# Designing a minibinder for a cyclic nucleotide-binding domain

The target is a cyclic nucleotide-binding domain-containing protein from Nitrospirota.

Target sequence: MMEFKDVFEKFDIFNGLDETEKKHIAGLLKRMSFKEDEEIYKEDEDGGTLYFLTNGKVRICKMSTEGDILPYALVKSGEMFGLMSFVDGSKHSAIALADKDCEAVKLERRDVEELMEQDPKMAAKVYKVIAIHLAEIIRSMNNQYMDLTSYMFRKG

Starting binder sequence: MSADELRDYAKEKIMKTVKEKMEDDDDDDESSEEFFEEIQGVVMESVDEVKKSSDDKEEKPEVIFEIIQFFLQMRLLSL

Predicted starting complex, target first:
Amino acid sequence: MMEFKDVFEKFDIFNGLDETEKKHIAGLLKRMSFKEDEEIYKEDEDGGTLYFLTNGKVRICKMSTEGDILPYALVKSGEMFGLMSFVDGSKHSAIALADKDCEAVKLERRDVEELMEQDPKMAAKVYKVIAIHLAEIIRSMNNQYMDLTSYMFRKG
Amino acid sequence: MSADELRDYAKEKIMKTVKEKMEDDDDDDESSEEFFEEIQGVVMESVDEVKKSSDDKEEKPEVIFEIIQFFLQMRLLSL
């Protein structure tokens, strides 16, 4: 039975895995639902969960010095969040709130670490695809930085 | 406007656009890359507004870099 087929088709990060590998990682995935305005995680909370948003939207927010929660970004269906804290075990740097009712799938860092003892080649593939994804994001951000700094000197 | 006022105005405009995108159901199919490309457009408009100001020509590059930095920090928080 192909559990999580929707996830494997929706998220390009899994394209490097064969069917046996997808079946192994599916055993580590868990489905989650969040109600509108539900707090998925808090700023400075211990991390270690990677979320794959399958339906709905998530607001990434920070609390202002005056106590207001300000939205900075929106995670859309087909995208991930909680990635940085999953990778290095750091605390969350922002608040994640469900914008409307949403559906997600989670992967726990501790389960991948247990996988490292049982199937280190599979665990290495999981970390490799995450590392490649992060490199793509960093490259995109660097390109935007270069475009914007070049733009500041162009004729208005 | 002073340099501080231009910076605050630009950040406010960016954040207003973010809030509007969050309320628009037609954006459900928009990727995060497309979202940040649109915000980059708002940043470019803010850079143009800073360039057109005649009040403090020597502080304009610093204001523009602060606006760009604010935008990139928004991207980092989304990870």

All structures and binding effects described here are predicted rather than measured.

## Pro61→Lys/Arg75→Glu

Does Pro61→Lys/Arg75→Glu, in the binder's third helix, damage the interface?

Yes, predicted binding suffers relative to the starting design. Binder Arg75 hydrogen-bonds to target Ser140 and Gln144 and lies against Met141. The shorter, acidic glutamate keeps only the Gln144 bond, which may explain the decline. Position 61 only grazes the target either way.

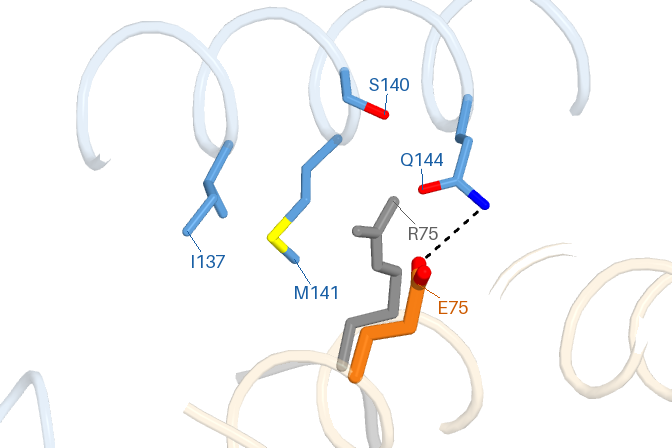
Arg75→Glu near target Ser140, Met141 and Gln144, with the old side chain gray, the new one orange and target residues blue. Dashes in these pictures mark polar contacts in a single prediction; a bond that most other predictions lack is treated as absent in the text.

## Asp28→Gln/Lys51→Arg

Is Asp28→Gln/Lys51→Arg expected to be worse at binding than the best design so far, still the starting one?

Yes, it is predicted to be worse. Neutralizing the binder's loop residue Asp28 removes its salt bridge to target Lys57. In the second helix, Lys51 hydrogen-bonds to the backbone of target Tyr151, Met152 and Arg154, whereas arginine loses hold of Met152. Either loss could matter.

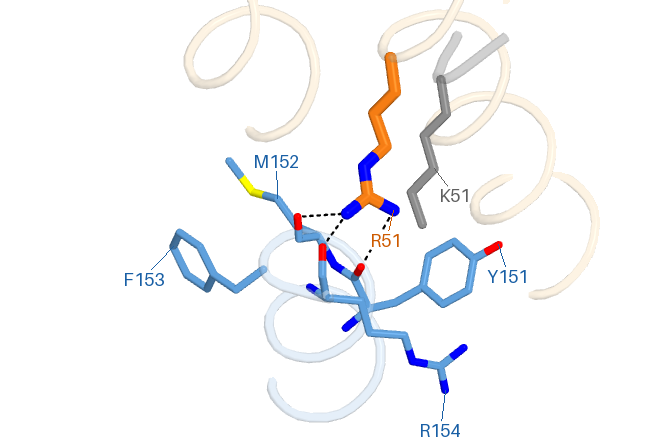
Lys51→Arg beside target Tyr151, Met152 and Arg154.

## Val18→Phe/Met22→Tyr

Suppose someone claims that Val18→Phe/Met22→Tyr improves predicted binding. Would you agree?

No, modelled binding is worse. In the binder's first helix, Phe18 spreads across the target strand from Pro71 to Leu74, where valine met only Tyr72, while Tyr22 loses methionine's contact with target Ala73. The rings may fit awkwardly despite the wider coverage.

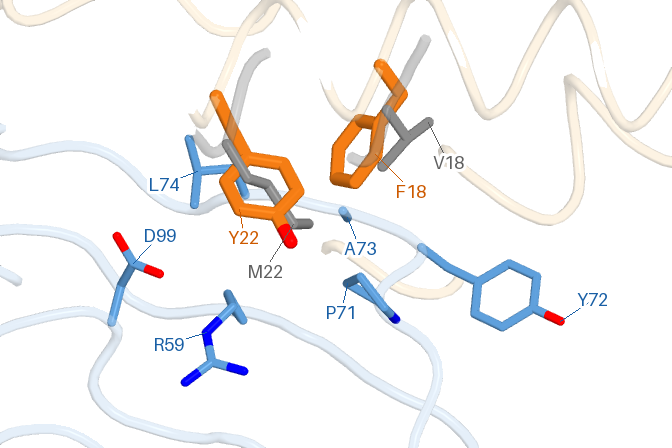
Val18→Phe/Met22→Tyr with target Arg59 and Pro71 through Leu74.

## Met44→Val/Leu76→Tyr

Does modelled binding survive Met44→Val/Leu76→Tyr intact?

No, it is expected to weaken. Binder Met44 spans target Leu148 and Tyr151, but valine reaches only Tyr151, suggesting that length matters here. Binder position 76 also changes partners, from target Met141 to Met84, and may share the responsibility.

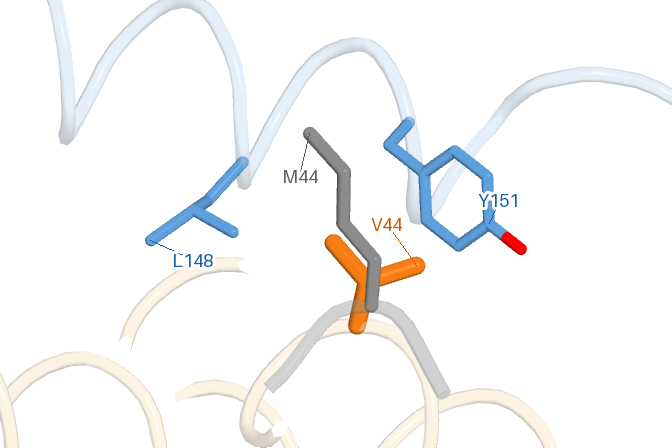
Met44→Val beside target Leu148 and Tyr151.

## Gln40→Glu/Met44→Lys

Can you tell whether Gln40→Glu/Met44→Lys harms the interface?

It is predicted to benefit binding, and this mutant becomes the best design so far. Binder Lys44 lays its long hydrocarbon stem against target Leu148 and Tyr151, as methionine did, and adds a salt bridge to Asp147. Binder Glu40 preserves the hydrogen bond to target Gln144, though it brings a like charge near Asp147. The new bridge is a plausible benefit, but neither substitution is tested alone.

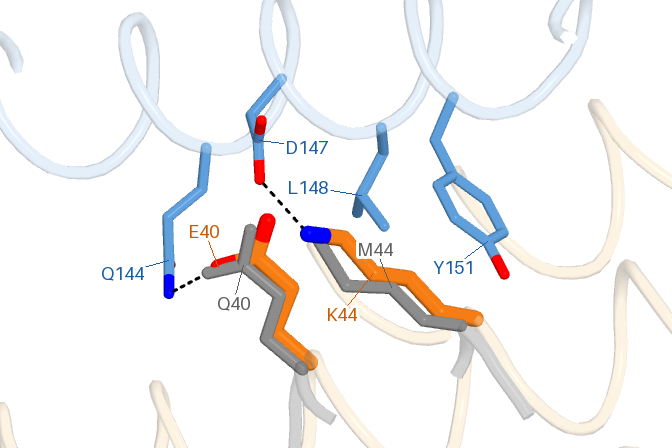
Gln40→Glu/Met44→Lys with target Gln144, Asp147, Leu148 and Tyr151.

## Glu12→Arg/Glu30→Lys/Phe65→Met/Leu77→Ala

Is Glu12→Arg/Glu30→Lys/Phe65→Met/Leu77→Ala expected to bind worse than the best design so far?

No, it is predicted to bind better, and these substitutions carry forward too. The binder's flexible Met65 adds target Tyr145 to the Thr149 and Met152 contacts that phenylalanine made. Binder Lys30 keeps a backbone hydrogen bond to target Lys76, which now also forms a salt bridge with binder Asp27. Arg12 makes no lasting contact, and Ala77 gives up target Lys62, Ser93 and Ala94, retaining Tyr72. The gain cannot be assigned to any one change.

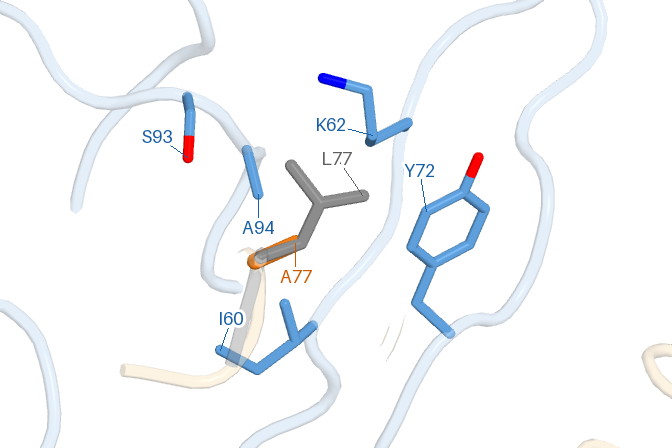
Leu77→Ala near target Lys62, Tyr72, Ser93 and Ala94.

## Lys19→Trp/Lys30→Pro/Ile64→Val/Phe70→Tyr

Would you agree that Lys19→Trp/Lys30→Pro/Ile64→Val/Phe70→Tyr is predicted to make a better binder?

No, it is computed to bind worse. Binder positions 19, 64 and 70 keep their partners, but Pro30 loses the backbone hydrogen bond to target Lys76. Proline restricts the backbone and may reshape the loop: binder Asp27 and Asp28 lose their salt bridges, while Asp29 takes up target Lys57.

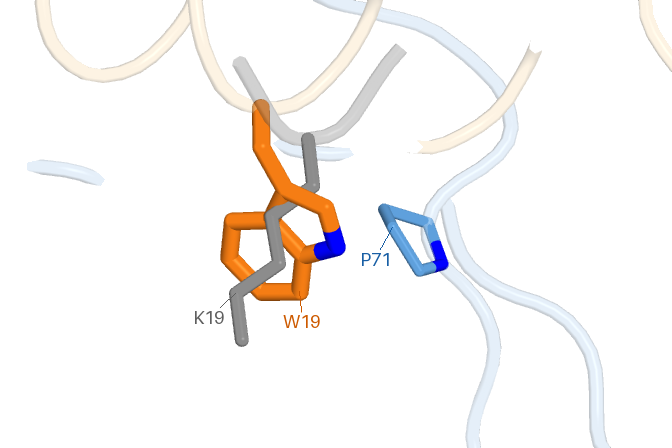
Lys19→Trp beside target Pro71.

## Lys19→Ala/Leu79→Gln

Does computed binding hold up after Lys19→Ala/Leu79→Gln?

Yes, predicted binding is about the same, and the best design so far stands. At the binder's C-terminus, Gln79 retains leucine's contacts with target Met84 and Ile137 and its backbone hydrogen bonds to Gly82 and Leu83, which need no particular side chain. Binder Ala19 only brushes target Pro71, at no apparent cost.

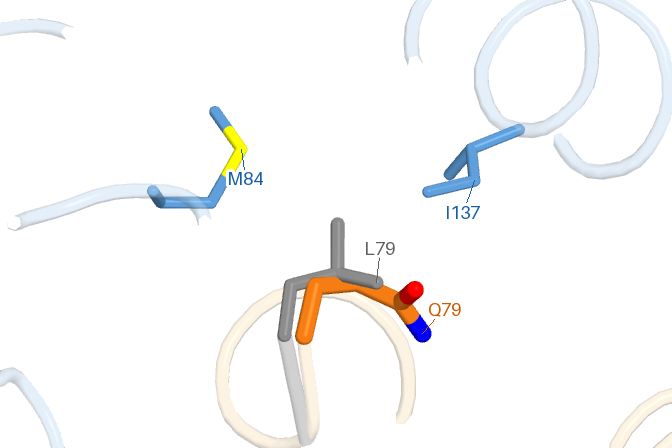
Leu79→Gln beside target Met84 and Ile137.

## Lys19→Ala/Gln73→Glu

Does Lys19→Ala/Gln73→Glu damage the interface?

No, binding is expected to hold, though the mutant is not adopted. Here binder Ala19 still rests against target Pro71, again suggesting that lysine's length and charge are dispensable. Binder position 73 stays marginal to target Tyr72 with either side chain.

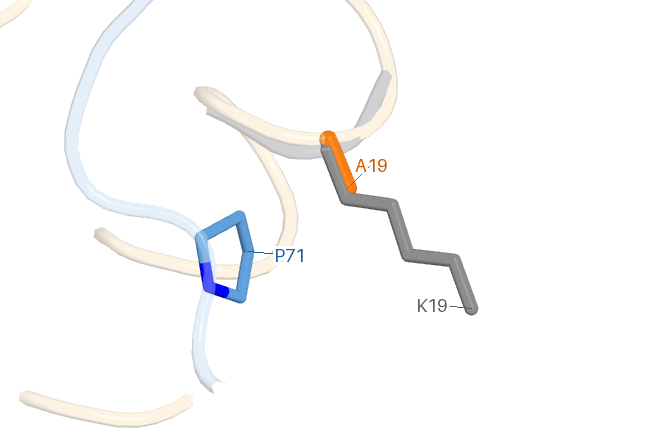
Lys19→Ala next to target Pro71.

## Asp27→Pro/Asp28→Phe/Phe35→Leu/Arg75→Trp

Is Asp27→Pro/Asp28→Phe/Phe35→Leu/Arg75→Trp expected to be a poorer binder than the best design so far?

Yes, far poorer by prediction. Removing the binder's aspartates eliminates their salt bridges to target Lys76 and Lys57, and Leu35 scarcely reaches target Ala73, which phenylalanine covered. Binder Trp75 lies against target Ser140, Met141 and Gln144 without arginine's hydrogen bonds. Bulk seems a poor replacement for these polar interactions.

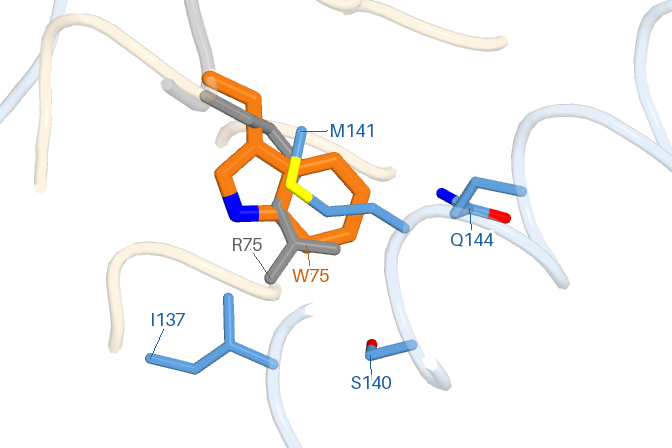
Arg75→Trp with target Ser140, Met141 and Gln144.

## Phe71→Ser/Gln73→Thr

Someone proposes that Phe71→Ser/Gln73→Thr improves modelled binding. Do you agree?

No, it is predicted to bind worse. Binder Phe71 covers target Gln144 and Leu148, a surface that small, polar serine largely vacates. Binder Phe36 and Glu40 also lose their hydrogen bonds to target Gln144. Since position 73 remains peripheral, the missing ring is the likelier cause.

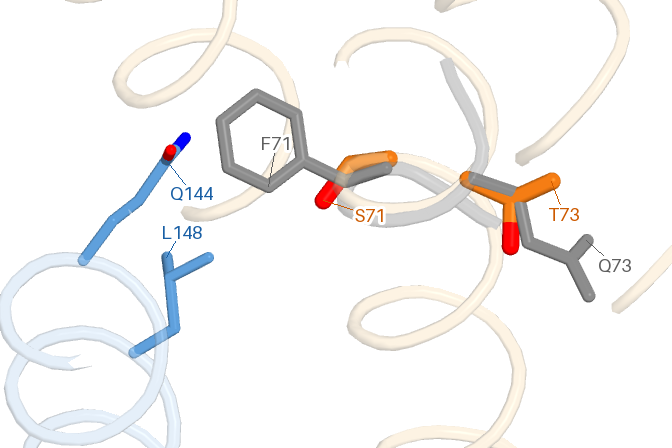
Phe71→Ser/Gln73→Thr with target Gln144 and Leu148.

## Lys30→Glu/Ser31→Phe/Phe36→Met/Glu40→Gln

Does computed binding come through Lys30→Glu/Ser31→Phe/Phe36→Met/Glu40→Gln intact?

No, it is predicted to weaken greatly. Binder Met36 and Gln40 both lose hydrogen bonds to target Gln144, with Gln40 bonding to Asp147 instead. In the binder's loop, Glu30 and Asp27 loosen their hold on target Lys76, and Phe31 adds little. The starting design already had Glu30 and Gln40, so the new residues at 31 and 36, or the combination, may be responsible.

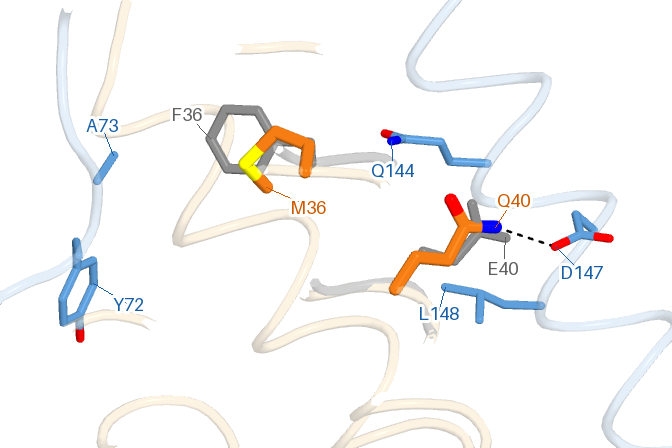
Phe36→Met/Glu40→Gln near target Ala73, Gln144, Asp147 and Leu148.

## Glu33→Asn/Lys51→Leu/Phe71→Trp/Ala77→Tyr

Can you tell whether Glu33→Asn/Lys51→Leu/Phe71→Trp/Ala77→Tyr hurts the interface?

Predicted binding suffers badly. Binder Asn33 lacks glutamate's hydrogen bond to target Ser140, and Leu51 has no amino group to offer the target backbone around Met152. Binder Trp71 keeps target Leu148 but loses Gln144. Tyr77 reaches target Lys62 and Ser93, which apparently cannot offset these losses.

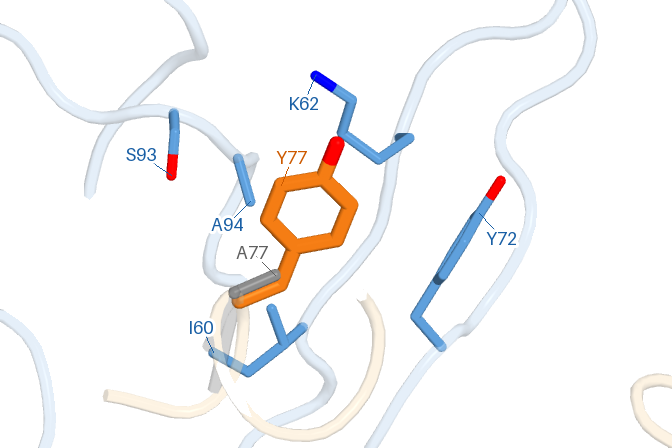
Ala77→Tyr among target Lys62, Tyr72 and Ser93.

## Val18→Leu/Val43→Trp

Is Val18→Leu/Val43→Trp predicted to be worse at binding than the best design so far?

Yes, modelled binding is worse. Binder Val18 sits against target Pro71 and Tyr72, yet the larger leucine only skims Pro71, and binder Met22 slips off target Arg59 and Leu74. Binder Trp43 meets only target Leu148, as valine did. The added bulk may shift the helices out of position.

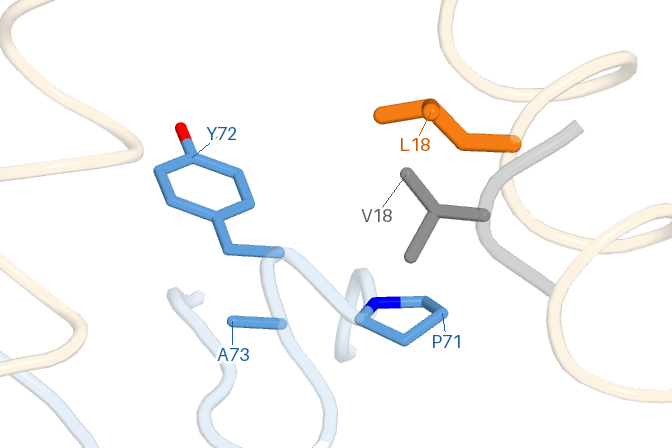
Val18→Leu near target Pro71, Tyr72 and Ala73.

## Glu37→Asn/Leu79→Tyr

Would you accept the claim that Glu37→Asn/Leu79→Tyr improves computed binding?

No, predicted binding is about equal, so the mutant is set aside. Binder Asn37 gains a hydrogen bond to target Gln144, and Tyr79 keeps leucine's contacts while adding a backbone bond to target Met84. The contacts do not explain why these additions bring no gain.

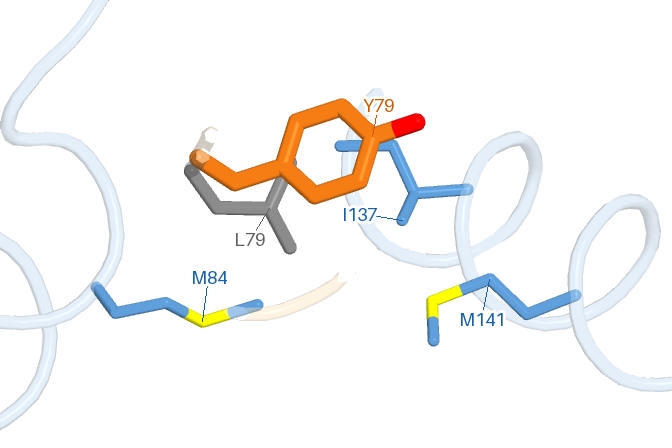
Leu79→Tyr with target Met84, Ile137 and Met141.

## Ser32→Arg/Lys51→Val

Does Ser32→Arg/Lys51→Val leave modelled binding intact?

No, it is expected to weaken. Binder Arg32 keeps the backbone bond to target Glu79 but trades serine's side-chain bond for one to the Met80 backbone. Binder Val51 loses lysine's hydrogen bonds altogether. Every replacement of Lys51 so far has sacrificed such bonding and lowered predicted binding, though always alongside other substitutions.

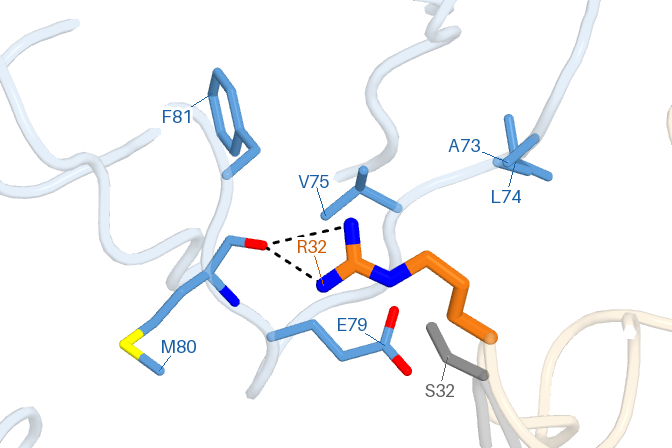
Ser32→Arg near target Glu79 and Met80.

## Lys19→Arg/Asp48→Met/Ile68→Val/Phe71→Met

Does Lys19→Arg/Asp48→Met/Ile68→Val/Phe71→Met harm the interface?

Yes, binding is predicted to suffer. Binder Arg19, Val68 and Met71 retain their predecessors' partners, and Val68 adds target Tyr145. However, Met48 abandons aspartate's hydrogen bond and close contact with target Tyr151, and binder Lys44 loses its salt bridge to target Asp147. These polar losses offer a plausible explanation.

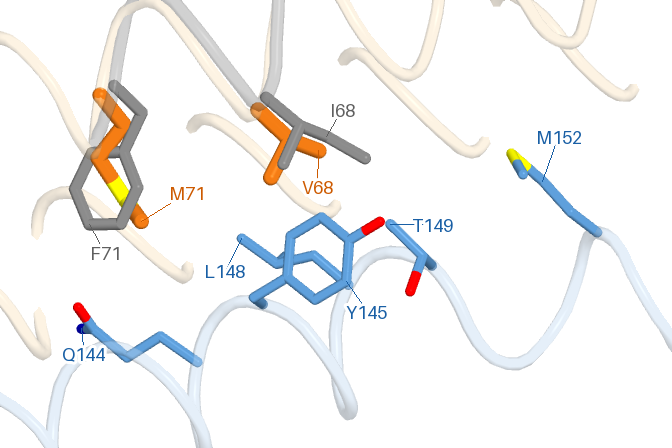
Ile68→Val/Phe71→Met with target Gln144, Tyr145, Leu148 and Thr149.

## Asp27→Thr/Asp28→Gly/Ile64→Met/Met74→Val

Is Asp27→Thr/Asp28→Gly/Ile64→Met/Met74→Val expected to bind worse than the best design so far?

Yes, it is computed to be far worse. Binder positions 64 and 74 still meet target Met152 and Tyr72, respectively, but the neutral Thr27 and Gly28 cannot form salt bridges with target Lys76 and Lys57. This again suggests that the target's lysines favor an acidic binder loop.

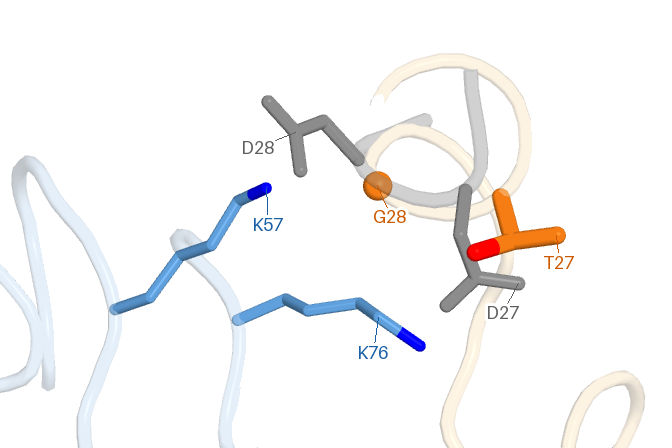
Asp27→Thr/Asp28→Gly near target Lys57 and Lys76.

## Met22→Ile/Pro61→Val

Would you agree that Met22→Ile/Pro61→Val is expected to be a better binder?

Yes, it is predicted to bind better and becomes the best design so far. Binder Ile22 keeps methionine's contacts with target Arg59, Pro71, Ala73 and Leu74, while nearby Asp25 gains a salt bridge and a backbone bond to target Lys57. Val61 makes no lasting target contact, but replacing proline could steady the third helix. Either substitution might be responsible.

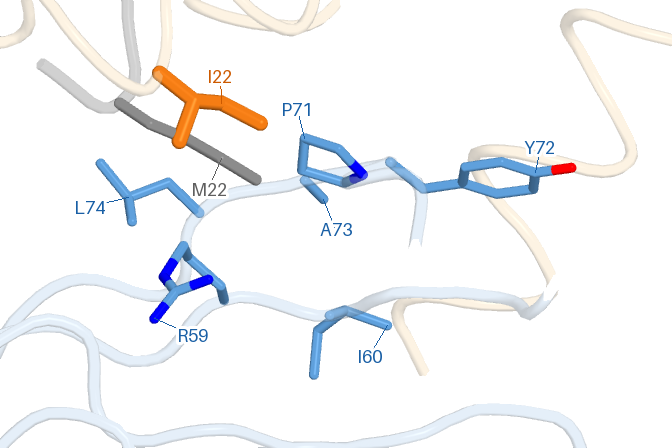
Met22→Ile with target Arg59, Pro71, Ala73 and Leu74.

## What the target wants from a binder

The best design overall carries Glu12→Arg/Met22→Ile/Glu30→Lys/Gln40→Glu/Met44→Lys/Pro61→Val/Phe65→Met/Leu77→Ala. It is predicted to bind far better than the starting design, with a confidently modelled interface.

Final binder sequence: MSADELRDYAKRKIMKTVKEKIEDDDDDDKSSEEFFEEIEGVVKESVDEVKKSSDDKEEKVEVIMEIIQFFLQMRLASL

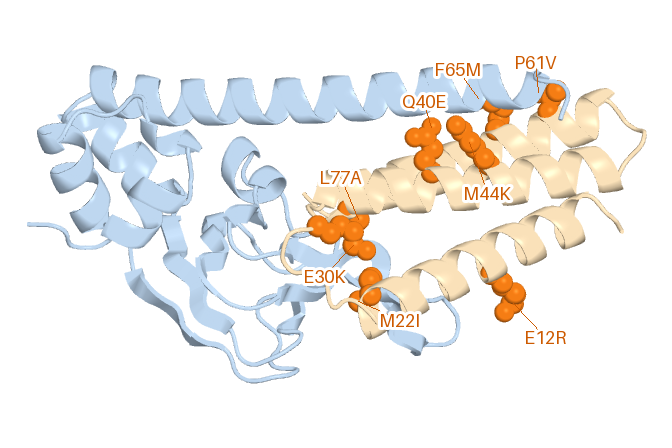
The final complex, with the target pale blue, the binder pale orange and side chains that differ from the start shown as orange spheres.

Along the target helix from Ser140 to Met152, the predictions favor nonpolar contact from binder Val43, Ile64, Met65, Ile68 and Phe71, combined with well-placed polar groups. Binder Arg75 and Glu33 hydrogen-bond to target Ser140, and Arg75 and Glu40 to Gln144. Binder Lys44 supplies both length and a positive charge for target Asp147, Asp48 bonds to Tyr151, and Lys51 engages the backbone at the helix's end.

On the target's strands, the predictions favor moderate-sized nonpolar residues at binder positions 18 and 22, with Phe35 and Phe36 against target Ala73. They also favor aspartates at binder positions 25, 27 and 28, facing target Lys57 and Lys76. Binder position 79 tolerates varied side chains while its backbone bonds persist, and position 19 can shrink to alanine.

The modelled results argue against stripping the loop's negative charge, replacing Lys51, Phe71 or Arg75, or enlarging Val18. Because every mutant combines substitutions, these single-position preferences remain inferences.